Sequential edits to a 77-residue minibinder against a DUF192 domain-containing protein

The target is a DUF192 domain-containing protein from Bdellovibrionales; the sequence used may be one domain of it. Structures and binding effects here are all computed, plausible estimates from a structure prediction model that no experiment has tested.

Target sequence: MKLINKNNSKTLSSKVHIAKNFSSRLKGLMFSNPLEGDHCLWISQCKSVHSCFMKFTLDILFVDKKLKVVKIITDFKPWRVTSICMKSDSVFEFSAGKLNNIKVGDHLLVQKTE
Starting design: EPPSPSLRRKMRQALRMLSRAAKKGENEAAAMEKFHALLTELAGNEELFQRFMRAAKKVLEGDASAEEAAEEEEEEE

Backbone model:
């Protein structure tokens, strides 16, 4: 799956990984190596992110149910927790410095790759 | 510095909810919400924040019950 910004047609991520179950959603990237390149983790049903036990910094997109970006956090350091974003339905996490071509209010598309 | 009795109860409660959600799928939304609310409350206290997360890690990995994880981290004082 790819992540695309519908507002400018630019690819934000060439590979979207999904965290759907409770444990994976809570853990996020907590025990992982840094994501390769522009890969991201899509965490469903998420209004807050923590970076406990992380070995790298993150860029974070909070989106609503229609995949509209409602909040962006860049350079999120380990051992932090975000405030609760009530408008958020899900979150995309990236290695810091990989997130470009995006603004609050943009609409995203998750597209299957073949 | 030790947490207040009420904060200790919140931490143990959150760990119990995490354990049930992770192991049995019980009340996942409530467990996630309680977890993040408590982390936000603890964010200003680095020692308790890290203590809670070390206990949560043990519970999520299946290494300890919620009560065992809470006791182990409290005994490190």
């Amino acid at each position: 799956m790819k992540l695309i910004n519908k507002n400018n047609s630019k690819t934000l991520s060439s590979k979207v990984h999904i965290a759907k179950n409770f444990s994976s959603r809570l853990k996020g990237l907590m025990f992982s190596n840094p994501l390769e390149g522009d890969h991201c983790l899509w965490i469903s049903q998420c209004k807050s992110v923590h970076s406990c036990f992380m070995k790298f910094t993150l860029d974070i997109l909070f989106v609503d149910k229609k995949l509209k970006v409602v909040k962006i956090i860049t350079d999120f350091k380990p051992w932090r927790v975000t405030s609760i974003c009530m408008k958020s339905d899900s979150v995309f996490e990236f290695s810091a410095g990989k997130l470009n071509n995006i603004k609050v209010g943009d609409h995203l598309l998750v597209q299957k790759t073949e | 510095e030790p947490p207040s009795p009420s904060l200790r109860r919140k931490m143990r409660q959150a760990l119990r909810m995490l354990s049930r959600a992770a192991k049995k799928g019980e009340n996942e939304a409530a467990a996630m919400e309680k977890f993040h609310a408590l982390l936000t409350e603890l964010a200003g206290n680095e020692e308790l924040f890290q203590r809670f997360m070390r206990a949560a890690k043990k519970v999520l990995e299946g290494d300890a019950s919620a009560e065992e994880a809470a006791e182990e981290e409290e005994e490190e004082e």

The starting design is a helical minibinder. Its modelled site on the target combines a helix (Phe22 to Lys27) with nearby loops (Met30 and Phe31, Ser48 to Phe53, and Trp79 to Ile84). Binder helix 1 places Leu18, Ala21 and Ala22 against target Phe22. In helix 2, Glu28, Ala31 and Met32 also meet Phe22, Phe35 lies against Leu26 and His50, His36 hydrogen-bonds to the backbone of Ser48, and Leu39 reaches His50 and Val81. Helix 3 covers Trp79, Cys52 and Phe53 with Phe49, Gln50, Met53 and Arg54, while Lys57 and Leu60 extend towards Phe31 and Lys27. Each candidate below is compared with the best design so far.

1. The first candidate carries F35L, in the middle of helix 2. The original Phe35 packs against target Leu26 and His50. The edit is predicted to be strongly deleterious and is not kept. The model no longer places the binder confidently, so no new contacts can be read. Leu is also hydrophobic, and the old contacts alone do not explain so large a loss.

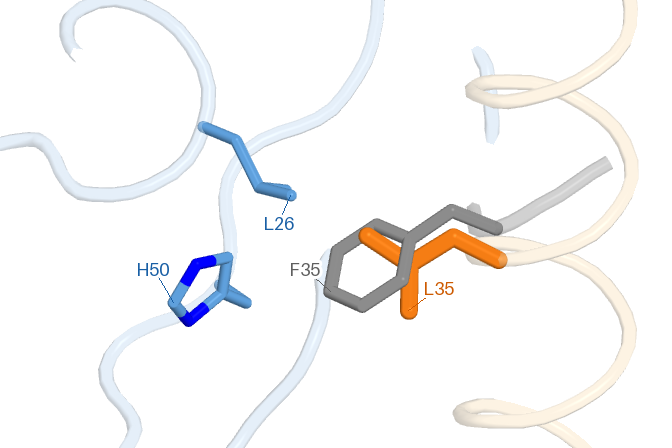
Edit F35L near target Leu26 and His50, with the old side chain in gray, the new one in orange and the target's residues in blue. Only one of the repeated predictions is pictured each time, with dashes for its possible hydrogen bonds; the text goes by what most predictions agree on, which may be fewer bonds.

2. This candidate combines F35K and L39Q in helix 2 with M53L in helix 3. Phe35 touches target Leu26 and His50, Leu39 touches His50 and Val81, and Met53 touches Cys52, Phe53 and Trp79. Predicted affinity decreases greatly, and the starting design stands. The binding pose is again uncertain. Placing a charge and a polar amide on a largely hydrophobic surface probably contributes, but the three edits cannot be separated.

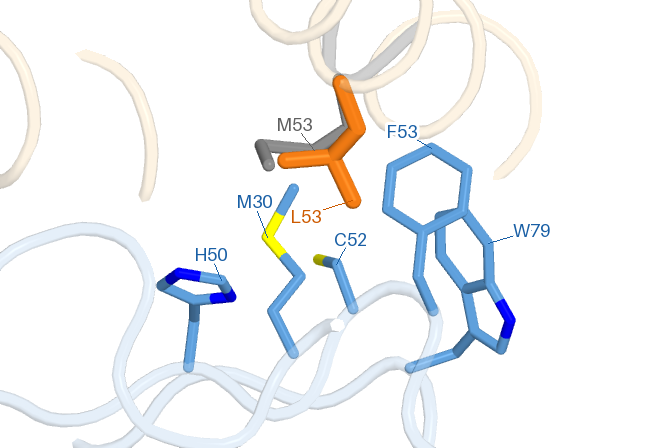
Edit M53L, laid onto the earlier design's pose, near target Met30, His50, Cys52, Phe53 and Trp79.

3. Here T40R, towards the end of helix 2, is paired with E76L in helix 4. Thr40 makes only slight contact with target Val81, Thr82 and Ile84, and Glu76 has no steady contact. The pair is predicted to be beneficial, and both edits are carried forward. Arg40 now hydrogen-bonds to Ser48 and lies against Val81 and Ser83; Leu76 still has no steady contact. The longer, polar Arg plausibly helps, although E76L is not tested alone.

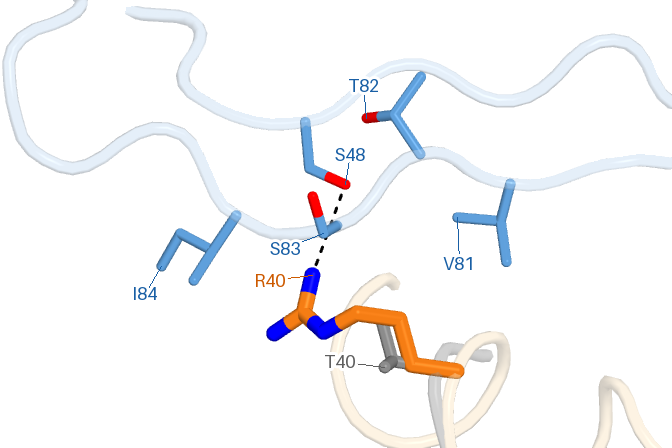
Edit T40R near target Ser48, Val81, Thr82, Ser83 and Ile84.

4. F35D and L39I both fall on helix 2. In the best design so far, Phe35 covers target Leu26 and His50, and Leu39 covers His50 and Val81. The model predicts a large loss, so neither edit is kept. No reliable new contacts emerge. A negative charge in place of an aromatic ring is a likely cause, since Ile remains hydrophobic, but the edits are not isolated.

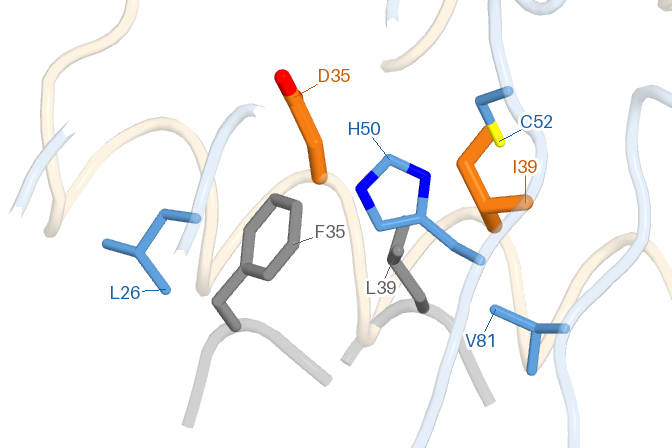
Edits F35D and L39I near target Leu26, His50, Cys52 and Val81.

5. The next candidate joins E28D, early in helix 2, with R40F. Glu28 packs on target Phe22; Arg40 hydrogen-bonds to Ser48 and touches Val81 and Ser83. Together the edits are predicted to be deleterious and are dropped. Asp28 has only a weak hold on Phe22 and Arg25, while Phe40 meets Val81, Thr82 and Ser83 without the hydrogen bond. Elsewhere, binder Phe35 loses His50, although His36 gains it. Losing polar contact at position 40 may matter, but the shorter Asp28 could contribute too.

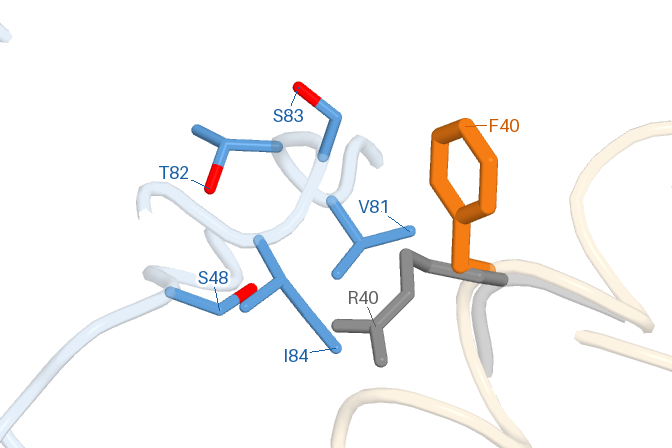
Edit R40F near target Ser48, Val81, Thr82, Ser83 and Ile84.

6. F49M changes a residue near the start of helix 3. Phe49 spreads over target Cys52, Trp79, Arg80 and Val81. Predicted affinity increases, and Met49 joins the best design so far. It contacts only Trp79, while binder Leu39 gains Cys52 and some lighter contacts elsewhere disappear. The narrower contact does not explain the gain; the more flexible Met may simply fit better.

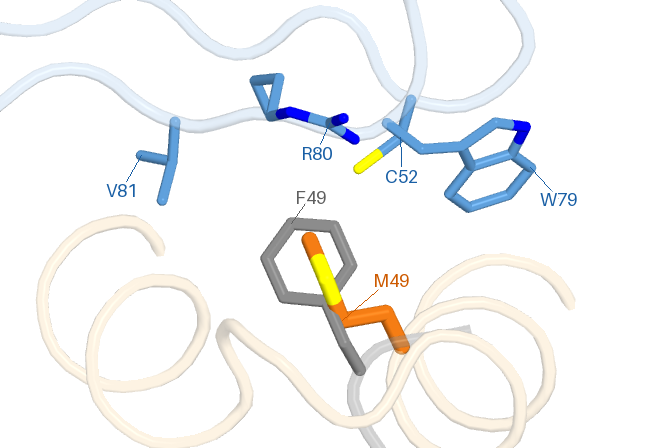
Edit F49M near target Cys52, Trp79, Arg80 and Val81.

7. L60F lies in the later part of helix 3, where Leu60 packs against target Phe22, Leu26 and Lys27. The edit is predicted to be neutral, and Leu60 is retained. Phe60 keeps Leu26 and Lys27 but exchanges Phe22 for Met30, while binder Ala22 regains contact with Phe22. One hydrophobic side chain seems to substitute adequately for the other.

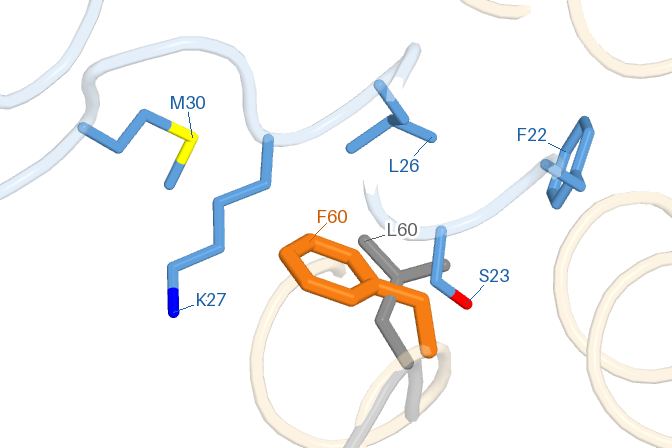
Edit L60F near target Phe22, Ser23, Leu26, Lys27 and Met30.

8. Three helices change at once through L18K, R40D and K57M. Leu18 packs on target Phe22 and Leu26; Arg40 hydrogen-bonds to Ser48 and to the backbone of Thr82 and touches Val81; Lys57 lies on Phe31. This combination brings a large predicted loss and is rejected. With no trustworthy pose, the individual effects stay unknown. A charge at hydrophobic position 18 and a reversed charge at position 40 are both plausible causes.

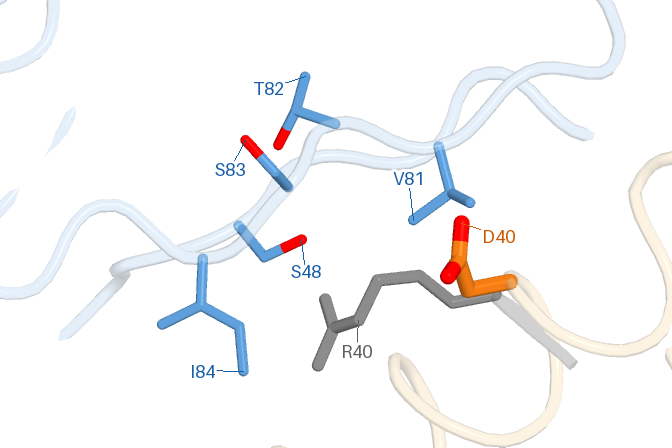
Edit R40D near target Ser48, Val81, Thr82, Ser83 and Ile84.

9. L18F tests a larger hydrophobic side chain in helix 1, where Leu18 sits against target Phe22 and Leu26. It is predicted to be deleterious, so Leu18 remains. Phe18 touches the same two residues, and the contacts therefore do not account for the loss. The bulkier ring may be harder to accommodate.

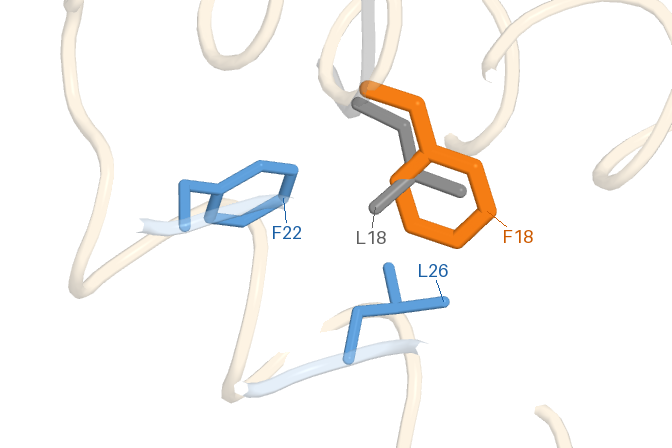
Edit L18F near target Phe22 and Leu26.

10. A31S in helix 2 is combined with E46L and Q50R in helix 3. Ala31 packs on target Phe22, whereas Glu46 and Gln50 both lie against Trp79. A predicted gain follows, and all three edits are carried forward. Each new residue keeps its predecessor's partner. Hydrophobic Leu46 should suit Trp79 better than a charged Glu, but the gain belongs to the set and cannot be assigned to one edit.

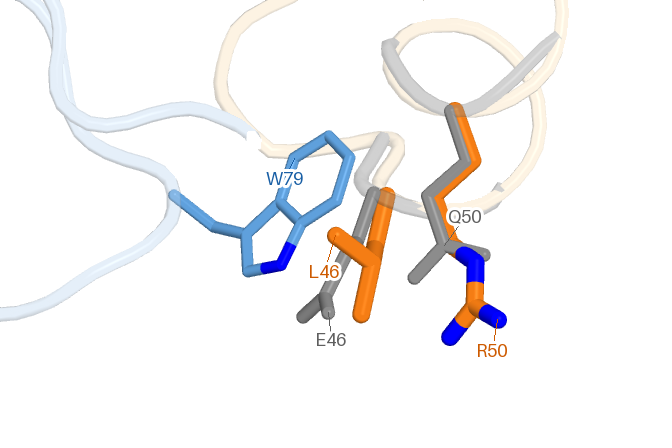
Edits E46L and Q50R near target Trp79.

11. E61D shortens an acidic side chain late in helix 3. Glu61 forms a salt bridge with target Lys27. The model predicts a beneficial effect, and Asp61 enters the best design so far. The salt bridge persists, while binder Arg54 gains contact with Phe53 and Leu60 with Ser23. Keeping the negative charge makes sense opposite Lys27, though why the shorter acid does better is unclear.

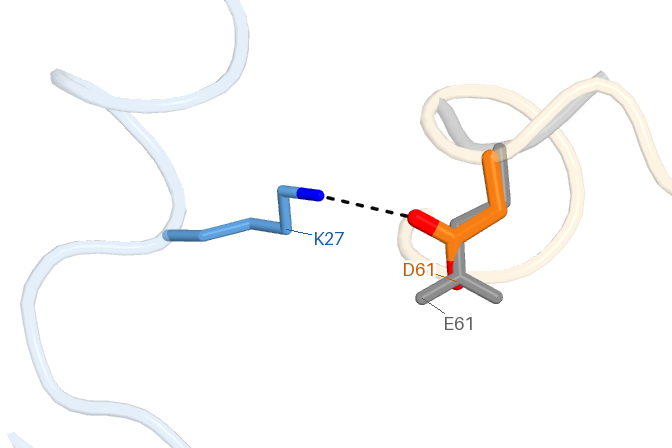
Edit E61D near target Lys27.

12. M49I returns to helix 3, where Met49 packs on target Trp79. The result is predicted to be neutral, and Met49 stays. Ile49 holds the same contact, and binder Leu60 gains Lys27. Both side chains are hydrophobic and without a ring, which may be why the exchange costs little.

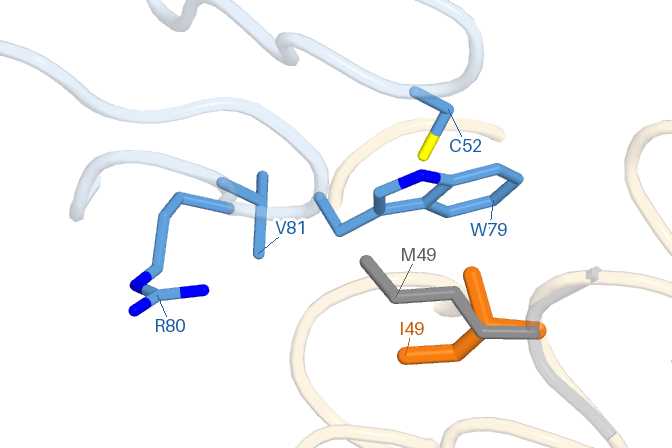
Edit M49I near target Cys52, Trp79, Arg80 and Val81.

13. F35V revisits the middle of helix 2, where Phe35 still touches target Leu26 and His50. This edit, too, is predicted to be neutral; Phe35 is retained. Val35 keeps Leu26 but loses His50, while binder His36 gains Val49, His50 and Val81. These neighbouring contacts may compensate for the smaller side chain.

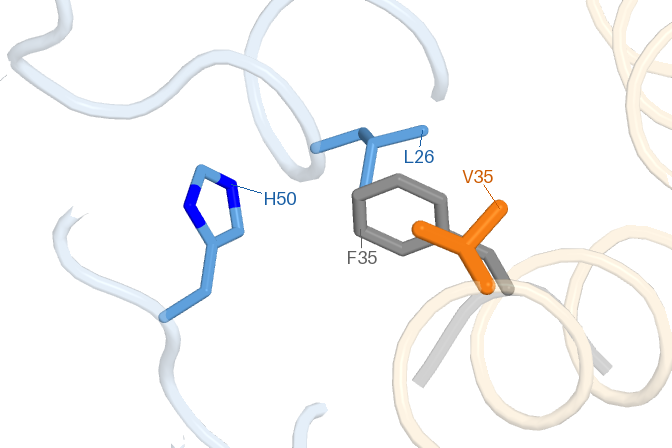
Edit F35V near target Leu26 and His50.

14. R40E and M49L are made together. Arg40 hydrogen-bonds to target Ser48 and the backbone of Thr82 and packs on Val81; Met49 packs on Trp79. Predicted affinity decreases, and both edits are discarded. Glu40 makes only slight contact with the loop from Val81 to Ile84. Leu49 touches Trp79 and Cys52, but binder Leu39 loses Cys52. The lost hydrogen bonds at position 40 are a reasonable suspect, not an isolated cause.

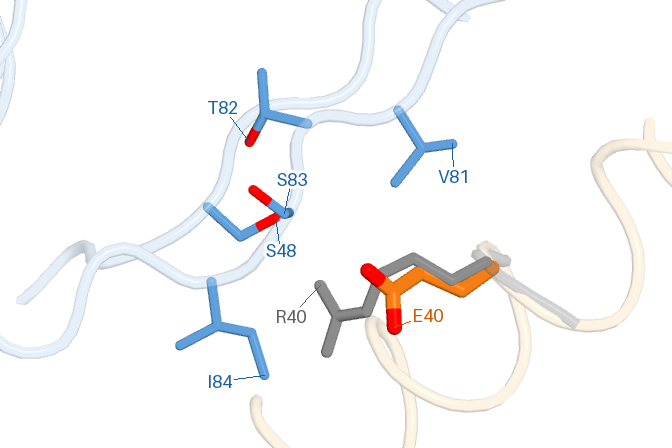
Edit R40E near target Ser48, Val81, Thr82, Ser83 and Ile84.

15. R50I replaces a charged helix 3 residue that packs on target Trp79. The predicted effect is neutral, and Arg50 remains. Ile50 also packs on Trp79, which suggests that the positive charge is not essential here.

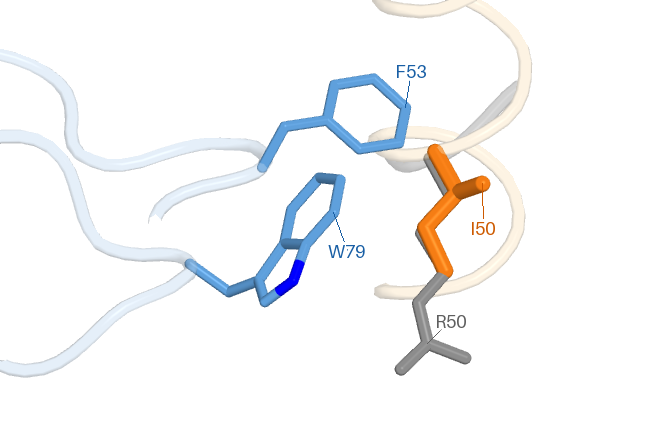
Edit R50I near target Phe53 and Trp79.

16. M49Y puts an aromatic, polar-tipped side chain where Met49 packs on target Trp79. It is predicted to be strongly deleterious and is not adopted. Tyr49 touches Cys52 and Trp79 and hydrogen-bonds to the backbone of Arg80, yet binder Leu39 loses Cys52. The added contacts do not explain the loss; the bulk of the ring may be unfavorable.

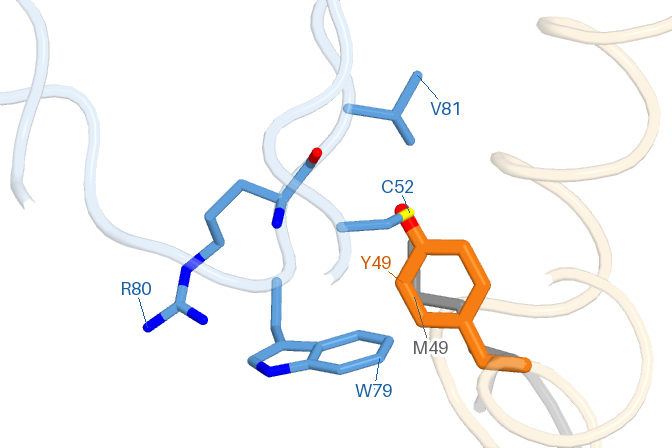
Edit M49Y near target Cys52, Trp79, Arg80 and Val81.

The overall best is the design reached with E61D. It carries A31S, T40R, E46L, F49M, Q50R, E61D and E76L, and its predicted affinity is far higher than that of the starting design.

Final design: EPPSPSLRRKMRQALRMLSRAAKKGENEAASMEKFHALLRELAGNLELMRRFMRAAKKVLDGDASAEEAAEEEEELE

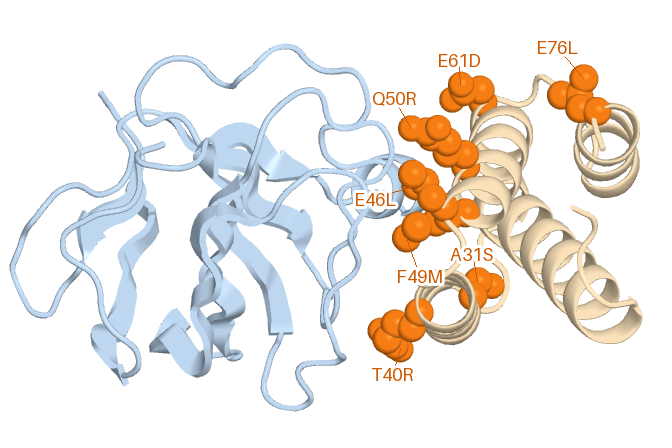
The whole final complex, with the target in pale blue, the binder in pale orange and the side chains that differ from the start as orange spheres.

What this target wants from a binder, as far as the predictions show, is a hydrophobic helical face with polar or charged groups at chosen points. Against target Phe22 and Leu26, they favor Leu at position 18 over Phe. Position 35 is less settled: Leu is strongly unfavorable in the starting design, Val is neutral in a later one, and Lys and Asp appear only in combinations that fail badly. A hydrophobic residue there, with Phe as the default, is the cautious choice.

Near Ser48 and Thr82, Arg40 is favored for its hydrogen bonds. Phe, Asp and Glu there all accompany predicted losses, though always alongside other edits. Around Trp79, the predictions favor Met or Ile at position 49 and disfavor the aromatic rings of Phe and, especially, Tyr. Leu46 arrives within a favorable set, and position 50 accepts Arg or Ile. Opposite Lys27, an acid at position 61 is suitable, with Asp preferred to Glu, while position 60 tolerates Leu or Phe.

The main things to avoid are charges placed on the hydrophobic face, bulky rings at positions 18 and 49, and the assumption that more contacts mean tighter predicted binding.